Q: What is the target, and where does the binder sit?

A: The target is a bacterial YCII-related domain-containing protein. The binder, a nanobody, is modelled against a helical stretch and the neighboring strand, with its CDR3 loop running along that strand. All structures and binding effects here are computed from modelled interfaces, not measured.

Q: Here is the target sequence: MYFLVLLQLLPDAPADVPAHEPFIDSLIERHLVLLGGGFGSEPVDGVIGGYLLHVTDQAQAEAIVATDPYLTSGACTATITHWDLVGIDREAIDHDFD

And the starting nanobody: QVQLQESGGGLVQAGGSLRLSCAASGNVDRIKAMGWYRQAPGKERELVASIFNSGSIDYADSVKGRFTISRDNAKNTVYLQMNSLKPEDTAVYYCAALHGEEHPYNPGQTTLTIYWGQGTQVTVSS

Structure prediction before any mutation:
Amino acid sequence: MYFLVLLQLLPDAPADVPAHEPFIDSLIERHLVLLGGGFGSEPVDGVIGGYLLHVTDQAQAEAIVATDPYLTSGACTATITHWDLVGIDREAIDHDFD
Amino acid sequence: QVQLQESGGGLVQAGGSLRLSCAASGNVDRIKAMGWYRQAPGKERELVASIFNSGSIDYADSVKGRFTISRDNAKNTVYLQMNSLKPEDTAVYYCAALHGEEHPYNPGQTTLTIYWGQGTQVTVSS
Repeated sequence: MYFLVLLQLLPDAPADVPAHEPFIDSLIERHLVLLGGGFGSEPVDGVIGGYLLHVTDQAQAEAIVATDPYLTSGACTATITHWDLVGIDREAIDHDFD
Repeated sequence: QVQLQESGGGLVQAGGSLRLSCAASGNVDRIKAMGWYRQAPGKERELVASIFNSGSIDYADSVKGRFTISRDNAKNTVYLQMNSLKPEDTAVYYCAALHGEEHPYNPGQTTLTIYWGQGTQVTVSS
């Protein structure tokens, strides 16, 4: 099953949030994430970014998200939305725009 | 909103025991898990133990075999029995509740929030 996770920045988020990359790297190593990203310089409607999980069910998605440093630091809440994946273009990853 | 109230911290000699309690109030029907974190001075907050509604339990490696988490669903209260305490267990212990609110109009969308207690000091003297 696939779940879209969006990270919503809280108004009283701490100025120092633990590094997010080790958390994402651990998911990649376990083959539990398809993609992730951020909005660069500024949040979009308070959303700073997110990731797409590939897991067995929503309970597993929730358990993973509960360990996200953005949540455990108090910086964000997360929305988890079940996503019916209807297509993927693996060739687009290597597509050279010239 | 969820409010969490910790109790049971204090000063204890190495090798001793303490039992922490955390009572949840407010919107408790949507709590999916409860647990304990700790933070020593100059260190990041770390997971100690968690218990999910499914009964699934996790412990940090540093506390396995010494600490036991349990839950009283009727009282919305989680407990941490801490045995064989060591000076390195000295920290502020925070209760945490994982709250999941389903969107009223968008089925399959859940908002996860971690609510925190105020913390209780545990000090283990050598």

Numbering runs sequentially along each chain, not by an antibody scheme. What happens with the nanobody swaps G108Q and L112A?

A: In CDR3, Gly108 makes a backbone hydrogen bond with target His82. Leu112 makes one with target Ala78 and rests its side chain against Glu62, Val65 and Ile80. The variant is a poorer predicted binder than the incumbent, meaning the best design so far, here the start. Both backbone bonds survive and contacts appear elsewhere, but Ala112 loses the leucine's packing. That is the likely cost, though Gln108 may contribute.

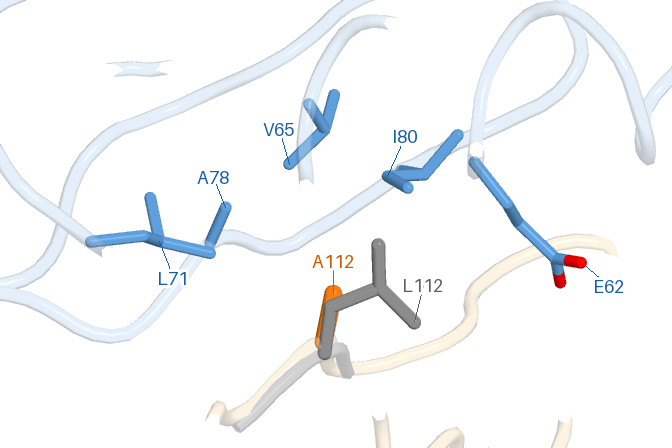
L112A near target Glu62, Val65 and Ile80, with the old side chain gray, the new one orange and target residues blue. Each close-up shows one of several predicted models, with close polar atoms joined by dashes; the text counts only contacts that most of the models share.

Q: What about K32H with L112R?

A: Lys32, in CDR1, forms a salt bridge with target Glu62, which binder Leu112 also touches. The pair brings a large predicted loss. No reliable binding pose emerges, so new contacts are unknown. Plausibly, a mostly neutral histidine gives up the salt bridge while arginine brings charge to a largely nonpolar patch.

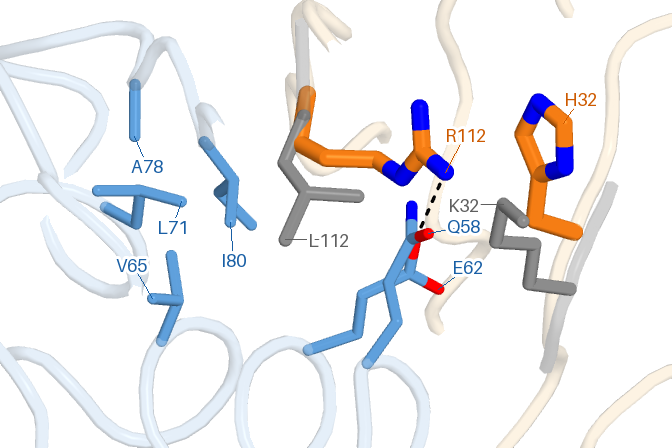
L112R and K32H, with target residues including Glu62, Val65, Leu71 and Ile80.

Q: And L98R alone?

A: Leu98 of CDR3 lies against Ala66 in the target helix. This swap is expected to reduce affinity sharply, and the nanobody cannot be placed with confidence. A long, charged side chain probably fits poorly against alanine's small nonpolar surface, even with target Glu62 nearby.

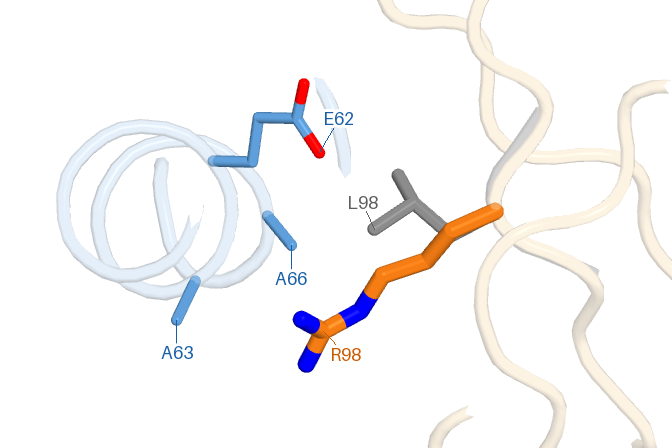
L98R beside target Glu62, Ala63 and Ala66.

Q: How does F52N fare?

A: Phe52, in CDR2, touches target Ala63. The swap is predicted to be harmless but no advance, so the incumbent stays. Asn52 finds no lasting partner, and framework Tyr37 loses its contact with target Thr72. Those contacts apparently contribute little in this design.

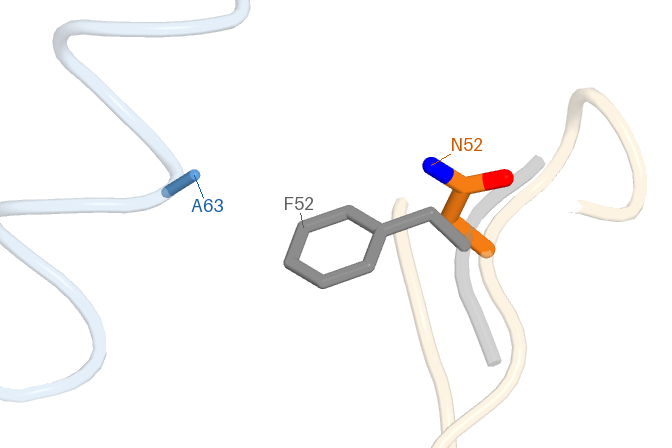
F52N next to target Ala63.

Q: What do T111S and L112K do together?

A: Binder Thr111 only grazes target Thr77, Ala78 and Thr79, while binder Leu112 packs between helix and strand. This variant is a far poorer predicted binder, with no trustworthy pose. Placing lysine's charge near target Val65 and Ile80 is a likely problem, although the serine's share cannot be separated.

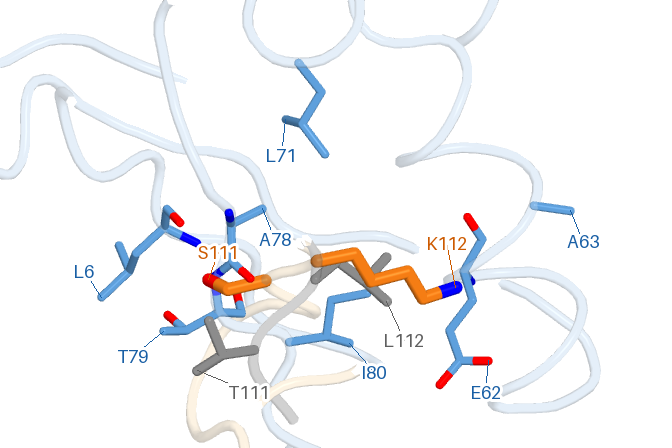
L112K and T111S laid onto the earlier design's pose, with target residues including Leu71, Ala78, Thr79 and Ile80.

Q: What about T110Y?

A: Thr110, in CDR3, hydrogen-bonds to target Gln58 and pairs its backbone with that of target Ile80. Tyrosine is predicted to be very harmful, and the binding arrangement becomes uncertain. Its ring may be too bulky where the loop lies so close to the target strand.

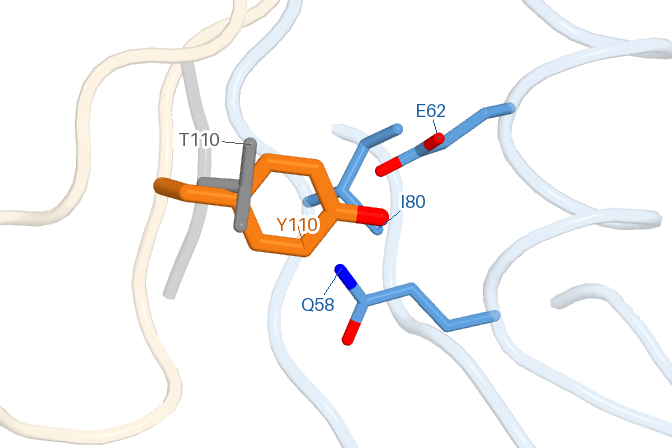
T110Y near target Gln58, Glu62 and Ile80.

Q: How does F52W compare with the incumbent?

A: Binder Phe52 contacts just Ala63 on the target helix. Tryptophan gives a predicted gain, and F52W is carried forward. Trp52 covers both target Ala63 and Ala66, and binder Gln109 adds packing against target Thr81. Small alanines leave a shallow nonpolar surface, which the broader ring probably covers better.

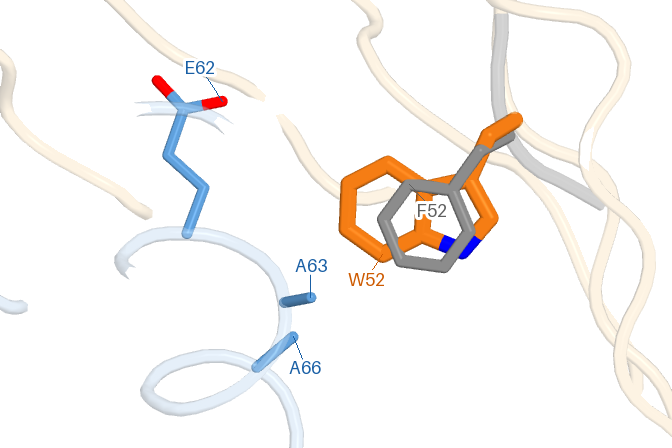
F52W beside target Glu62, Ala63 and Ala66.

Q: What does L98Y do on that background?

A: Binder Leu98 rests on target Ala66. The swap is expected to reduce affinity and is dropped. Tyr98 keeps that contact, while binder Leu112 trades target Glu62 for Ala66 and Leu71. The ring may disturb neighboring packing without gaining a hydrogen bond to the target in return.

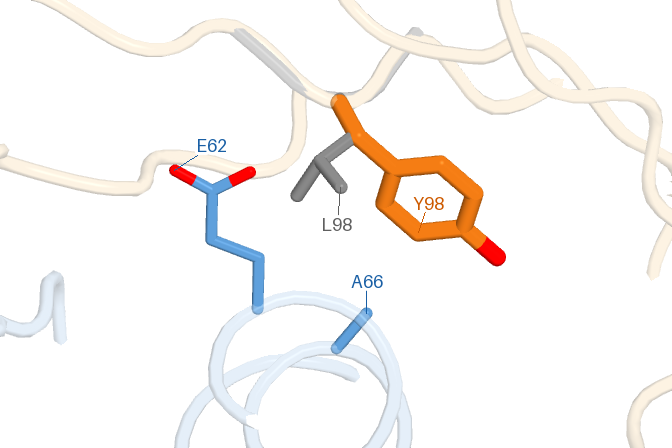
L98Y with target Glu62 and Ala66.

Q: And S56I combined with L98Y?

A: Ser56, in CDR2, has no stable target contact, and binder Leu98 touches target Ala66. The result is a predicted loss against the F52W incumbent. Ile56 finds no partner, Tyr98 stays on Ala66, and binder Leu112 again picks up target Ala66 and Leu71. The isoleucine seems unable to offset the tyrosine's cost.

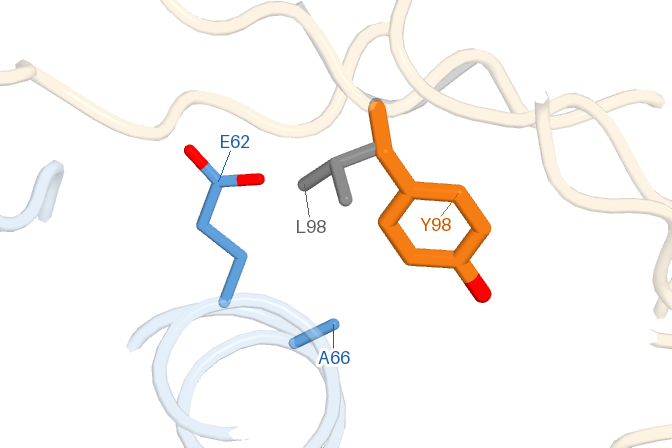
L98Y in this double variant, near target Glu62 and Ala66.

Q: What happens with K32W?

A: Binder Lys32 both leans on target Glu62 and pairs with its negative charge. Replacing it is predicted to be strongly harmful, and no convincing pose remains. As a single swap, this shows that the position is sensitive, presumably through the lost salt bridge, the added bulk or both.

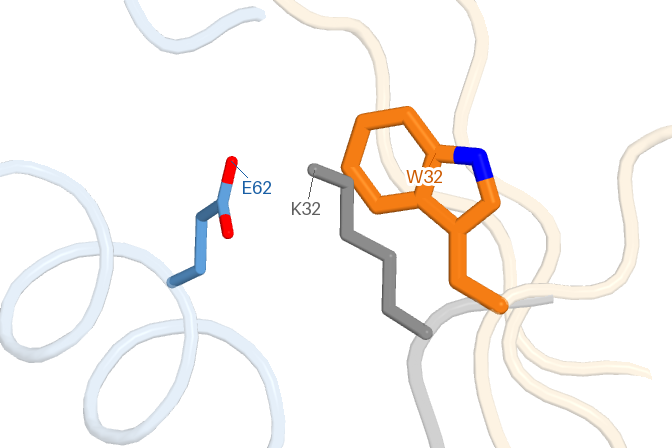
K32W next to target Glu62.

Q: How about T111A?

A: Binder Thr111 brushes the target strand from Thr77 to Thr79. The alanine variant is a poorer predicted binder. Ala111 still skims Ala78 and Thr79 but leaves Thr77, while binder Tyr37, Glu44 and Trp52 gain contacts. These changes do not readily explain the loss. Threonine favors extended backbones, so it may help shape the loop.

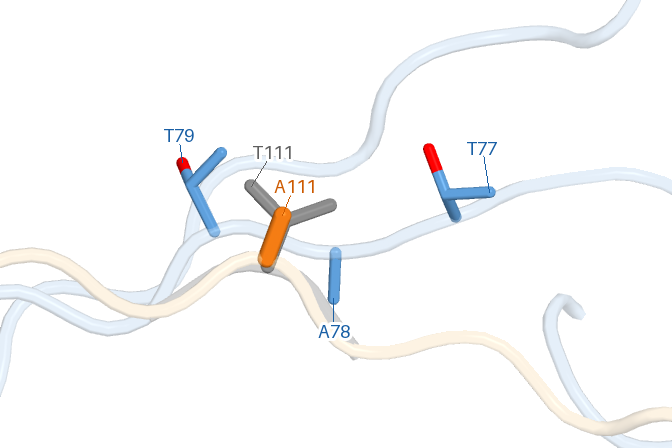
T111A along target Thr77, Ala78 and Thr79.

Q: What comes of T110N with L112I?

A: Binder Thr110 bonds to target Gln58, and binder Leu112 contacts target Glu62, Val65 and Ile80. Together the swaps are expected to reduce affinity. Asn110 preserves the threonine's hydrogen bonds, but Ile112 touches target Leu71 instead of Val65, and binder Gln109 loses its hydrogen bond to target Thr81. Shape may matter as well as chemical class, though neither swap is isolated.

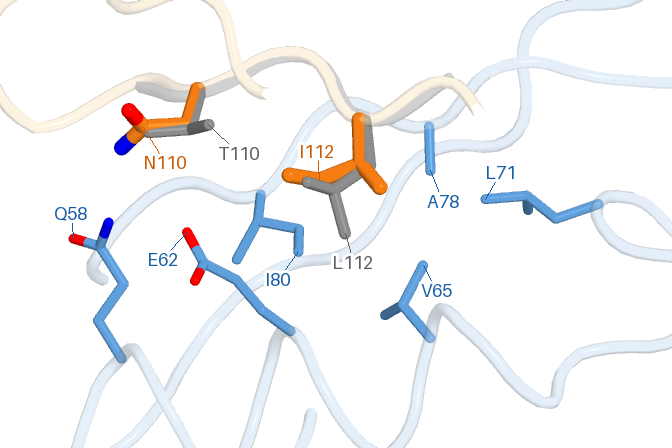
L112I and T110N, with target residues including Gln58, Val65, Leu71 and Ile80.

Q: And T110V with I114Y?

A: Binder Thr110 has its bond to target Gln58, and Ile114, further along CDR3, lies on target Leu71 and Thr72. This variant is a better predicted binder and becomes the incumbent, keeping F52W. Val110 gives up the Gln58 bond, retains backbone pairing and packs against target Glu62 and Ile80. Tyr114 keeps the old contacts, reaches target Ala66 and hydrogen-bonds to its backbone. Binder Thr111 also gains a bond to target Thr79. Valine's threonine-like shape and tyrosine's reach could both help, but the credit cannot be divided.

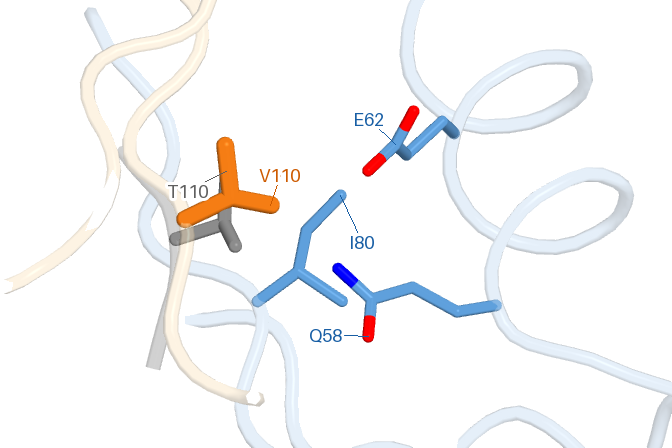
T110V near target Gln58, Glu62 and Ile80.

Q: What about S54D with L98Y?

A: Ser54, in CDR2, has no regular target partner, while binder Leu98 sits by target Ala66. The pair is predicted to be helpful, and both swaps join the incumbent. Tyr98 touches Ala66 and now hydrogen-bonds to the target backbone at Glu62 and Ala66, although binder Gln109 and Thr111 lose their bonds to target Thr81 and Thr79. Asp54 makes no persistent contact.

L98Y is unfavorable in the earlier variants, so perhaps Val110 and Tyr114 let its ring settle differently. An indirect effect of Asp54 is also possible.

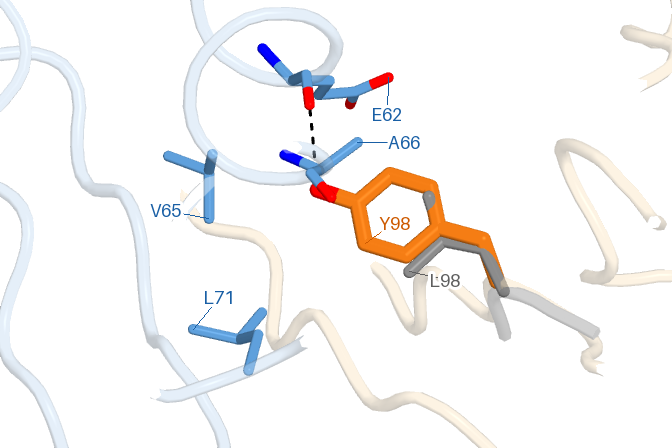
L98Y among target Glu62, Val65, Ala66 and Leu71.

Q: What does D29S do?

A: Asp29, in CDR1, makes no sustained contact with the target. Predicted binding is essentially unchanged, and the incumbent stands. Ser29 makes none either, which probably explains why the charge matters little.

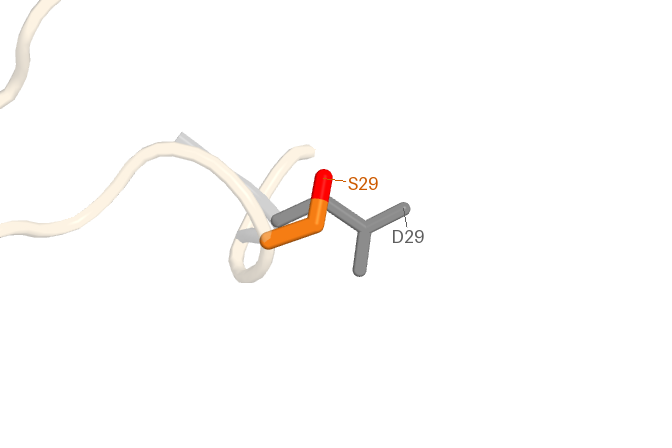
D29S, with no target residue close enough to draw.

Q: And A33M?

A: Ala33 follows Lys32 in CDR1 but has no consistent target partner. There is neither a clear predicted gain nor a loss, so the swap is not kept. Met33 also fails to engage the target, suggesting that extra length offers little here.

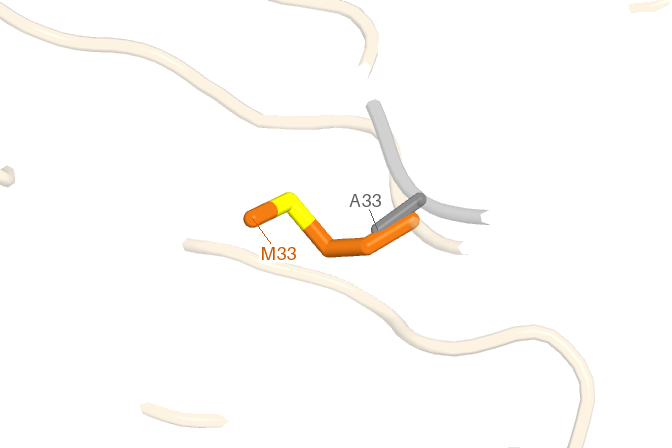
A33M, with no target residue near enough to show.

Q: How do L112G and Y114T fare?

A: Binder Leu112 contacts target Glu62, Val65 and Ile80, and binder Tyr114 covers target Ala66, Leu71 and Thr72. The predicted loss is large. Gly112 retains only the backbone bond to target Ala78, and Thr114 scarcely reaches Leu71. Binder Tyr98 exchanges its bonds to the target backbone for another to Glu62, and framework Glu44 leaves target Pro18. Shrinking both side chains probably hollows out the center of the interface.

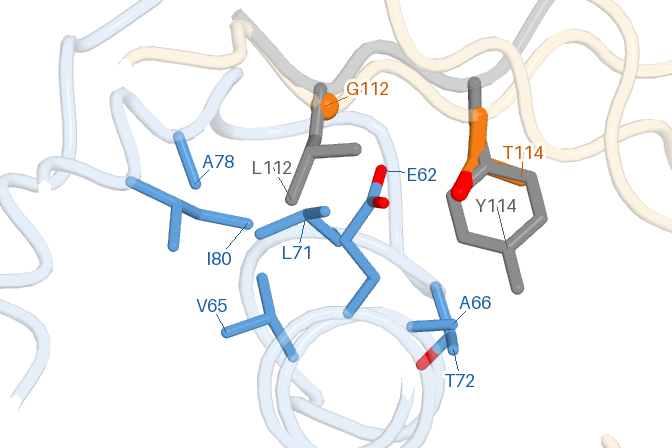
L112G and Y114T, with target residues including Val65, Ala66, Leu71, Thr72 and Ile80.

Q: Which design is best overall?

A: The one carrying F52W, S54D, L98Y, T110V and I114Y. It is a far better predicted binder than the start, with a confidently modelled interface.

Its sequence is: QVQLQESGGGLVQAGGSLRLSCAASGNVDRIKAMGWYRQAPGKERELVASIWNDGSIDYADSVKGRFTISRDNAKNTVYLQMNSLKPEDTAVYYCAAYHGEEHPYNPGQVTLTYYWGQGTQVTVSS

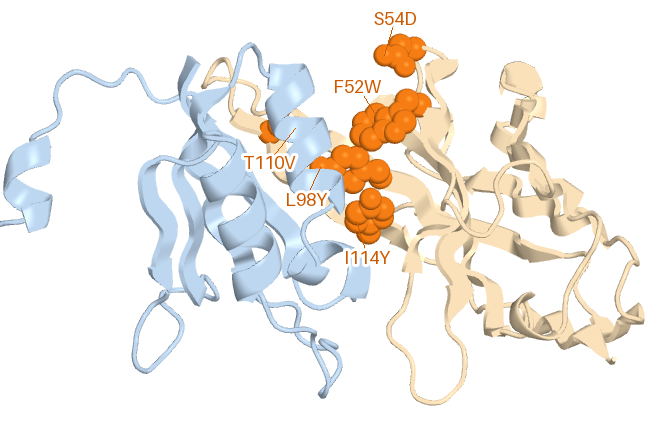
The whole final complex, with the target pale blue, the binder pale orange and side chains that differ from the start as orange spheres.

Q: So what does this target want from a binder?

A: The predictions favor a CDR3 that pairs its backbone with target Ala78 and Ile80 while its side chains cover the adjacent helical surface. On the binder, they favor leucine at 112, between helix and strand, and lysine at 32, opposite target Glu62. Position 110 suits a compact, branched residue, and 111 does better as threonine than alanine.

Aromatic side chains are favored around target Ala66. Binder Trp52 has support from a single swap. Tyr114 and Tyr98 add hydrogen bonds to the target backbone, but their predicted gains come only in combinations, and Tyr98 depends on its context. At the rim, framework Tyr37 and Trp116 rest on target Thr72.

The predictions argue against arginine at 98, tryptophan at 32 and tyrosine at 110 and, on the evidence of paired swaps, against charged or tiny residues at 112. The swaps at binder positions 29 and 33, which lack target contacts, make little predicted difference.